Nanobody substitutions against a Rieske domain-containing protein

The target was a Rieske domain-containing protein from the Terrabacteria group.

Target sequence: MYMSVSRSTYRHRLSSEDVRKTRILITKDAWKLFPGPGERVALRIGARRFDAEIKSERCACVPPEHEHYHLICPALKGQSGFKNGALVVIAKDSDGGYRFVEERG

Starting nanobody, numbered sequentially along the chain: QLQLVESGGGLVQPGGSLRLSCEASGFPLRILNMYWYRQAPGKQRELVAFISTSGSTDYADSVKGRFTISRDNAKNTVYLQMNSLRPEDTAIYYCVTLITDGDIEVRYWGKGTPVTVSS

Backbone model:
């Protein structure tokens, strides 16, 4: 069985804000990997699947005003790999769901 | 804590051979699916070879017939035999595994071993 890292992946270093608000920022270059705001997706964390949502938020933190997309999944709270500074990968599987993976090494 | 250490890289002429080793420590190899990845200068990391816990293997098309992945569970070591090497095989080679650690999946990367194929 050939298990590769999906070519449809999003790599992100978690910020303190991601962890504090229990969300994962989706940068603009990765928007195409995810459905639009308001859509729900399945997120696999280890062996379990959870319901997650794509949300947008307007931000004027840096001009001009723009939108931030986030992957919202309450089940991330307290997971060992969901911490400030962790390098994580959100990979889209062939079935349309997503997988949360921490990169170490 | 799992650590992966690659060795065996070096400078070799086109058509030559190298054998890379990856020693796992802190975790028994026999329960790990193992991967070799490589990253050439200016390119993204790419999967090269895979070996399952049961010994099933798979390879990238670019290396089929030239590279062979193998495992020695008693030595906690995975190998990549690279034959008929070409300049495009020049890269840093990484040993990789994906395991569940607690309630999450974690991908562990080795430090890498450089391979240069040049005339």
């Amino acid at each position: 069985m050939y298990m590769s890292v999906s070519r449809s992946t999003y790599r992100h270093r978690l910020s303190s804000e991601d962890v504090r608000k229990t969300r994962i920022l989706i940068t603009k270059d990765a928007w195409k990997l995810f459905p639009g705001p308001g859509e729900r997706v399945a997120l696999r964390i280890g062996a379990r699947r959870f319901d997650a949502e794509i949300k947008s938020e307007r931000c004027a933190c840096v001009p001009p005003e723009h939108e931030h997309y986030h992957l919202i999944c309450p089940a991330l709270k307290g997971q060992s790999g969901f911490k400030n500074g962790a390098l994580v990968v959100i990979a889209k599987d062939s079935d349309g769901g997503y997988r949360f993976v921490e990169e170490r090494g | 804590q799992l650590q992966l250490v690659e060795s065996g890289g070096g400078l070799v002429q086109p058509g030559g051979s190298l054998r890379l080793s990856c020693e796992a420590s802190g975790f028994p190899l026999r329960i790990l699916n193992m991967y070799w990845y490589r990253q050439a200068p200016g390119k993204q990391r790419e999967l090269v070879a895979f070996i399952s816990t049961s010994g099933s293997t798979d390879y990238a098309d670019s290396v089929k017939g030239r590279f062979t992945i193998s495992r020695d569970n008693a030595k906690n070591t995975v190998y990549l035999q690279m034959n008929s090497l070409r300049p495009e095989d020049t890269a840093i080679y990484y040993c990789v595994t994906l395991i569940t650690d607690g309630d999450i999946e974690v991908r562990y990367w080795g430090k890498g071993t450089p391979v240069t194929v040049s005339s």

All structures were predicted, and every binding outcome was computed from them rather than measured.

The first candidate, I104L in CDR3, was predicted to bind worse than the starting design. Leucine kept the size and hydrophobicity of isoleucine but branched farther from the backbone. Neither design could be placed reliably on the target, so contacts could not explain the result.

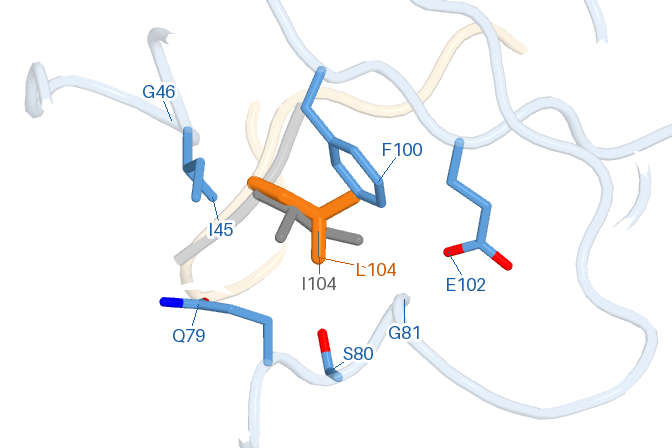
I104L, with the old side chain in gray, the new one in orange and target residues, including Ile45, Phe100 and Glu102, in blue. In every panel, a dashed line is a polar contact in that particular model; the text goes by what most predictions agree on, which may be fewer bonds.

Y35F in CDR1 left predicted binding about the same. Phe35, which lacked the tyrosine hydroxyl, rested against target Tyr2, whereas the starting design had no dependable pose for comparison. The starting design remained the current lead.

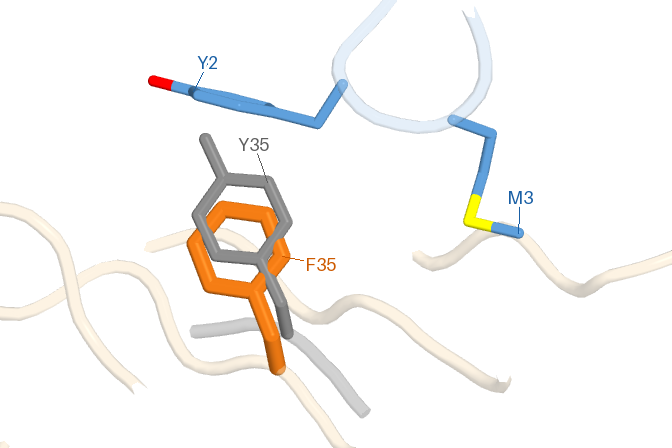
Y35F with target Tyr2 and Met3.

R107A in CDR3 was expected to help greatly. Where the Arg107 design had no settled placement, Ala107 formed backbone-to-backbone hydrogen bonds with target Glu102 and Arg104 and packed against target Glu103. These residues lay in a strand, suggesting that CDR3 paired with it as in a beta sheet. A small side chain may have let the backbones approach where the long arginine could not. This candidate became the current lead.

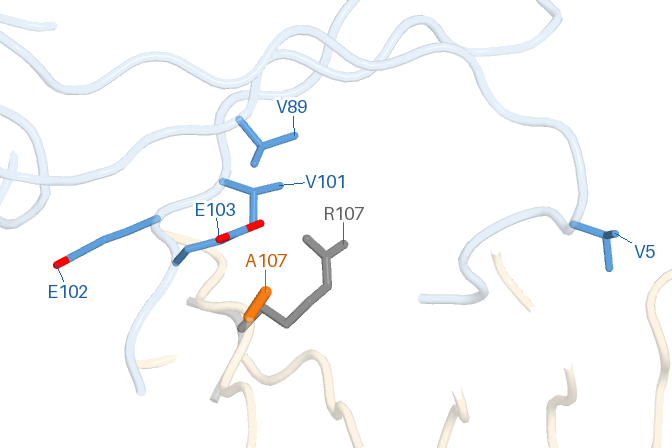
R107A with target Val101, Glu102 and Glu103.

Adding T100I in CDR3 gave a candidate predicted to bind better. Thr100 had made no consistent contact, while Ile100 packed against target Gly46 in a loop. Glycine leaves its backbone accessible, and the larger, nonpolar isoleucine probably covered that surface more effectively. T100I was carried forward with R107A.

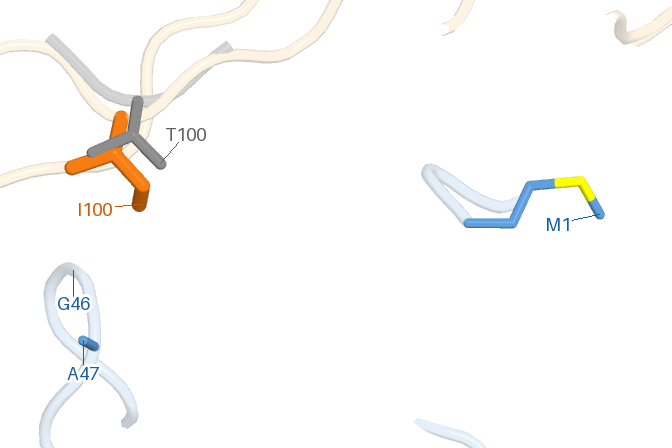
T100I with target Met1, Gly46 and Ala47.

The CDR3 substitution V106G was expected to hurt severely. Val106 had lain against target Glu102 and Arg104, and with glycine the complex could no longer be modelled with confidence. Removing the side chain probably both cost this packing and loosened the backbone in the pairing segment. Valine was retained.

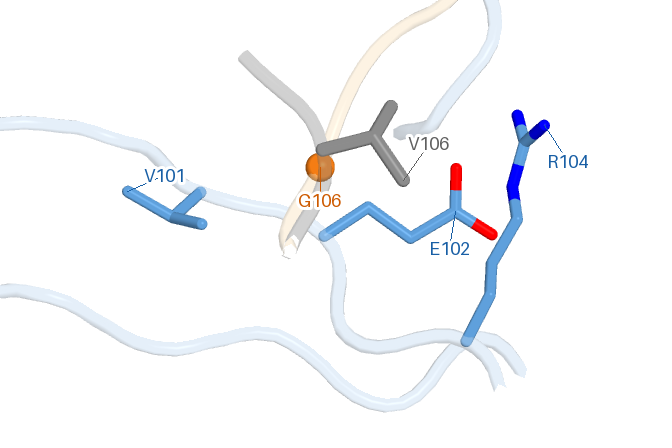
V106G laid onto the earlier design's pose, with target Val101, Glu102 and Arg104.

At the neighbouring CDR3 position, the E105V candidate was predicted to bind far worse than the current lead. Glu105 had formed a salt bridge with target Arg99, packed against target Val101 and hydrogen-bonded through its backbone to that of target Glu102. The variant had no reliable pose. Valine generally suits strands, so loss of the negative charge and reach of glutamate seemed the likelier cause.

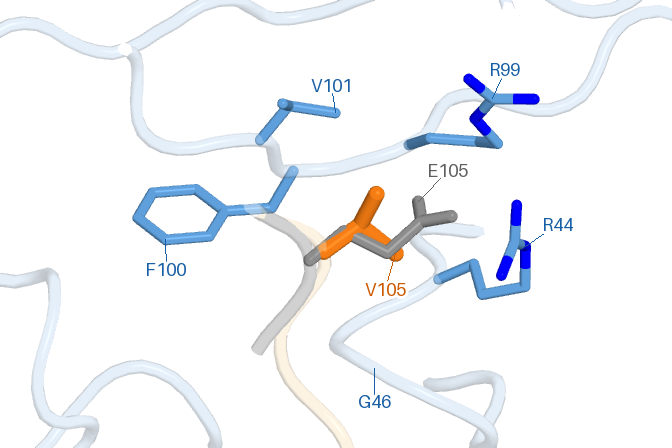
E105V laid onto the earlier design's pose, with target Arg44, Arg99 and Val101.

Y35F in CDR1, now made alongside R107A and T100I, was expected to make little difference. Tyr35 had contacted target Tyr2, and Phe35 contacted target Met1 instead. Either ring apparently could rest against the target's N-terminus, with little need for the hydroxyl. The substitution was not kept.

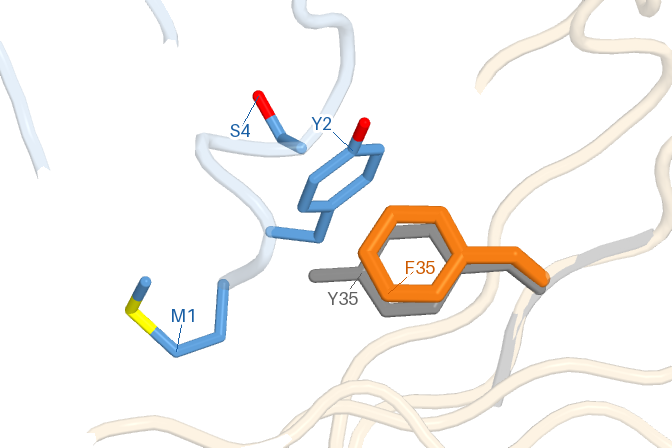
Y35F with target Met1, Tyr2 and Ser4.

With Y108L in CDR3, the nanobody was predicted to bind much worse. Tyr108 had both hydrogen-bonded to target Arg104 and packed against it, whereas the leucine variant found no convincing placement. Leucine offered neither a flat ring nor a polar group, both of which can suit an arginine partner. The current lead was unchanged.

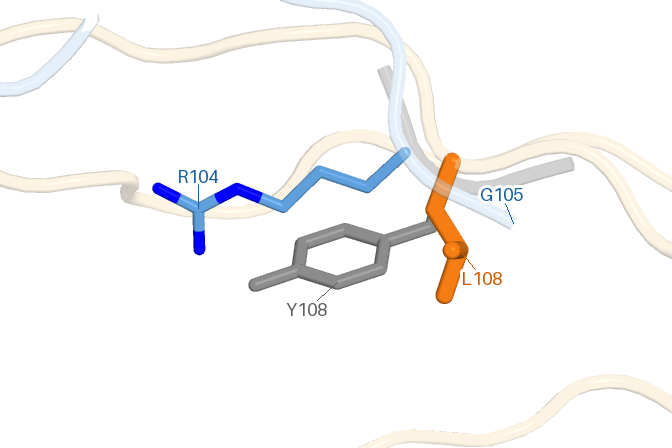
Y108L laid onto the earlier design's pose, with target Arg104 and Gly105.

D103L in CDR3 was expected to be roughly neutral. Aspartate and leucine alike only grazed target Ile45, Gly46 and Gln79, so the added hydrophobic surface probably stayed largely unburied. Packing between binder Ala107 and target Glu103, which varied among models, reappeared without evident benefit. Asp103 stayed in the current lead.

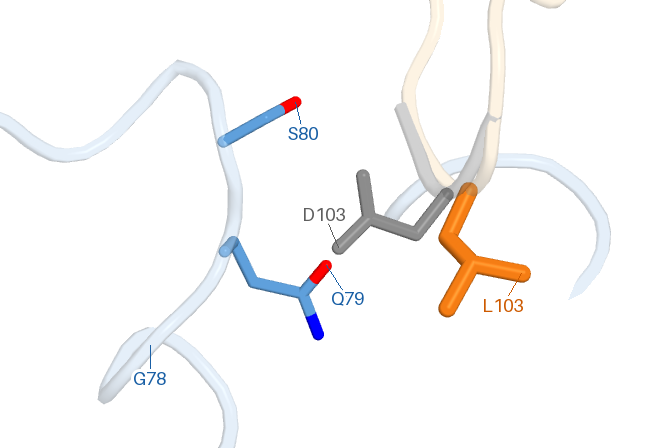
D103L with target Gly78, Gln79 and Ser80.

At the same position, the D103G candidate was predicted to bind better. Gly103 still brushed target Ile45 and Gly46 and lost the marginal contact with target Gln79, but neighbouring binder Gly102 gained a backbone hydrogen bond to target Ser80. Since leucine had also removed the charge without helping, the gain plausibly came from glycine's freedom to adopt a turn that fitted the target loop. D103G joined the current lead.

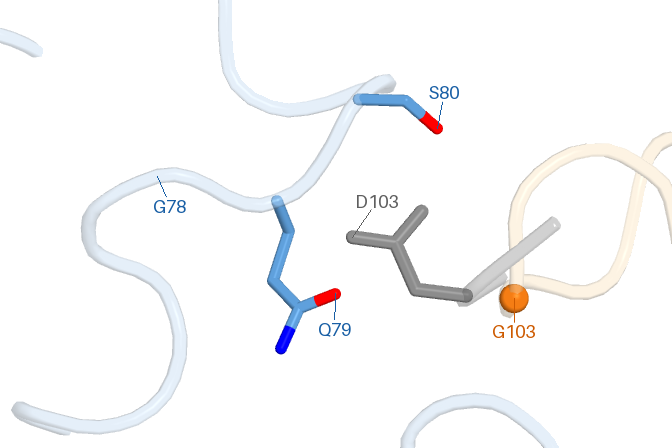
D103G with target Gly78, Gln79 and Ser80.

A large loss of predicted binding followed Y108R in CDR3. The hydrogen bond and packing of Tyr108 with target Arg104 gave way to an uncertain pose. Repulsion between the arginines may have contributed, but uncharged leucine had also fared badly, which pointed to the missing tyrosine as the shared cause. Tyr108 was retained.

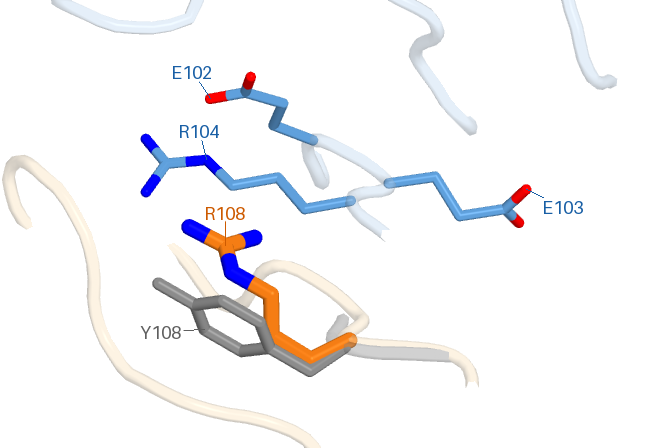
Y108R laid onto the earlier design's pose, with target Glu102, Glu103 and Arg104.

I99L in CDR3 was expected neither to help nor to hurt. Neither isomer touched the target consistently, in keeping with a position that contributed little directly, and the substitution was set aside.

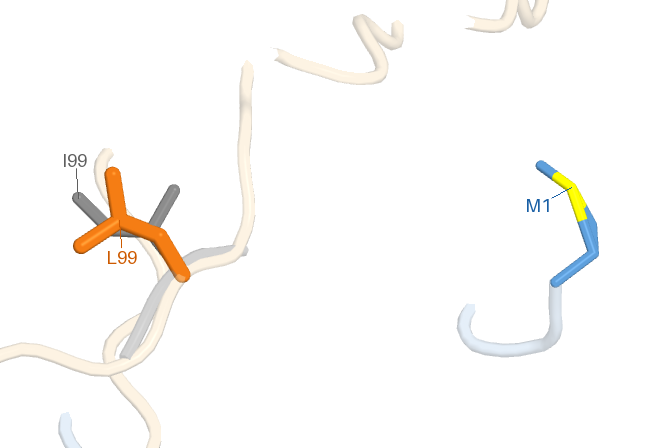
I99L with target Met1.

The candidate carrying V106D in CDR3 was predicted to bind far worse. In the current lead Val106 packed against target Arg104, while the aspartate variant could not be placed with confidence. Although aspartate could in principle pair with that arginine, it favors strands poorly and would have brought negative charge near target Glu102. It was not adopted.

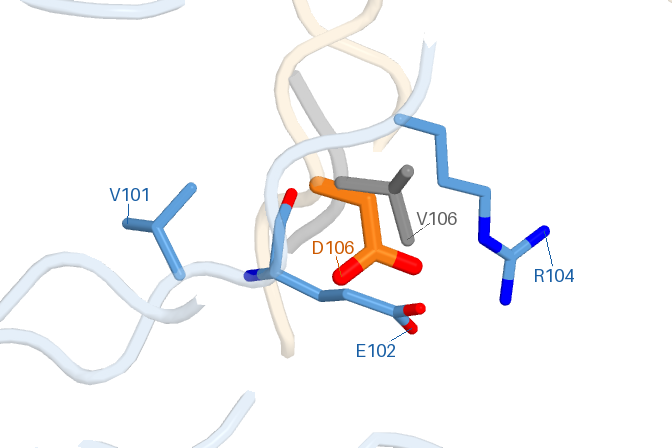
V106D laid onto the earlier design's pose, with target Val101, Glu102 and Arg104.

V106R, which put the opposite charge at this position, was expected to hurt greatly as well. No trustworthy pose remained to show any replacement for the packing of Val106 on target Arg104. With glycine, aspartate and arginine all strongly disfavored, the position appeared to need the compact, nonpolar, strand-favoring character of valine, which was kept.

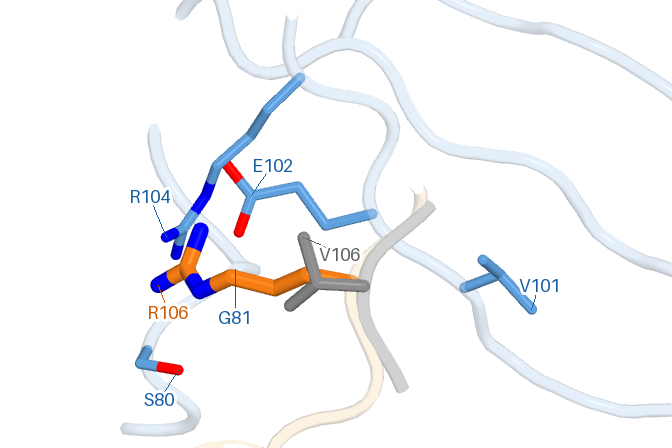
V106R laid onto the earlier design's pose, with target Ser80, Glu102 and Arg104.

Y35I in CDR1 gave about the same predicted binding as the current lead. Tyr35 had no persistent contact in this background, and Ile35 packed against target Tyr2. As with phenylalanine, contact from this position seemed to count for little, and the substitution was not carried forward.

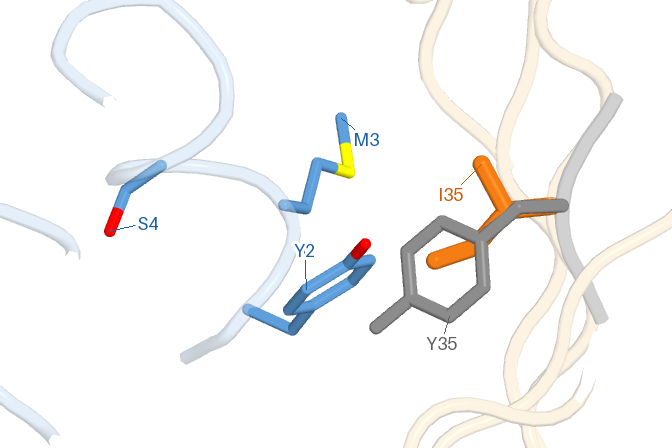
Y35I with target Tyr2, Met3 and Ser4.

N33D, also in CDR1, was expected to hurt. It added a negative charge with little change in shape, but neither Asn33 nor Asp33 engaged the target steadily, so the contacts left the loss unexplained. Asn33 was retained.

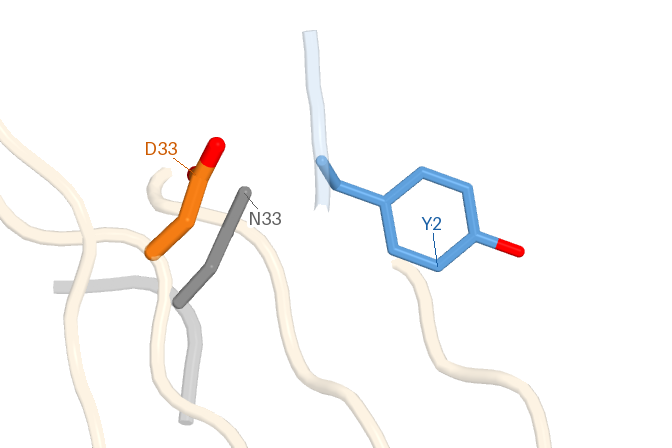
N33D with target Tyr2.

The best design overall combined T100I, D103G and R107A. It had a confidently modelled interface and was predicted to bind far better than the starting nanobody.

Final sequence: QLQLVESGGGLVQPGGSLRLSCEASGFPLRILNMYWYRQAPGKQRELVAFISTSGSTDYADSVKGRFTISRDNAKNTVYLQMNSLRPEDTAIYYCVTLIIDGGIEVAYWGKGTPVTVSS

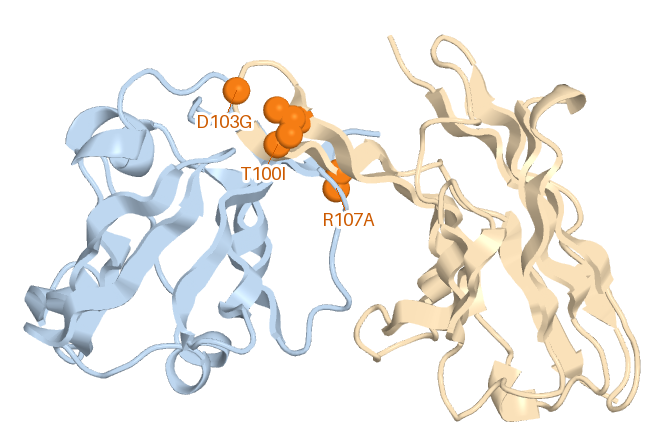
The whole final complex, with the target in pale blue, the binder in pale orange and the side chains that differ from the start as orange spheres.

The predictions favored a binder that ran CDR3 along the target strand from Arg99 to Arg104, with backbone pairing supplied by binder Glu105, Ala107 and the adjoining framework residue Trp109. In this stretch of the binder they favored glutamate at 105 for salt bridges to target Arg44 and Arg99, valine at 106 and tyrosine at 108 against target Arg104, and a small alanine at 107. Binder Ile104 packed against target Phe100. Nearby, nonpolar isoleucine at binder position 100 covered target Gly46, and glycine at 103 appeared to let the loop reach target Ser80.

Other modelled contacts were not tested by substitution. Binder Tyr37 and Leu98 rested on target Met3 and Tyr2, respectively, and binder Asp101 formed a salt bridge with target Arg104. Binder Arg45 formed one with target Glu103, although it also lay close to the like-charged target Arg11.

The predictions most strongly disfavored arginine at binder position 107, valine at 105, glycine or a charged residue at 106, and leucine or arginine at 108. Aspartate at 33 and, in the starting background, leucine at 104 were also unfavorable, while the substitutions tried at 35 and 99 were tolerated without predicted gain.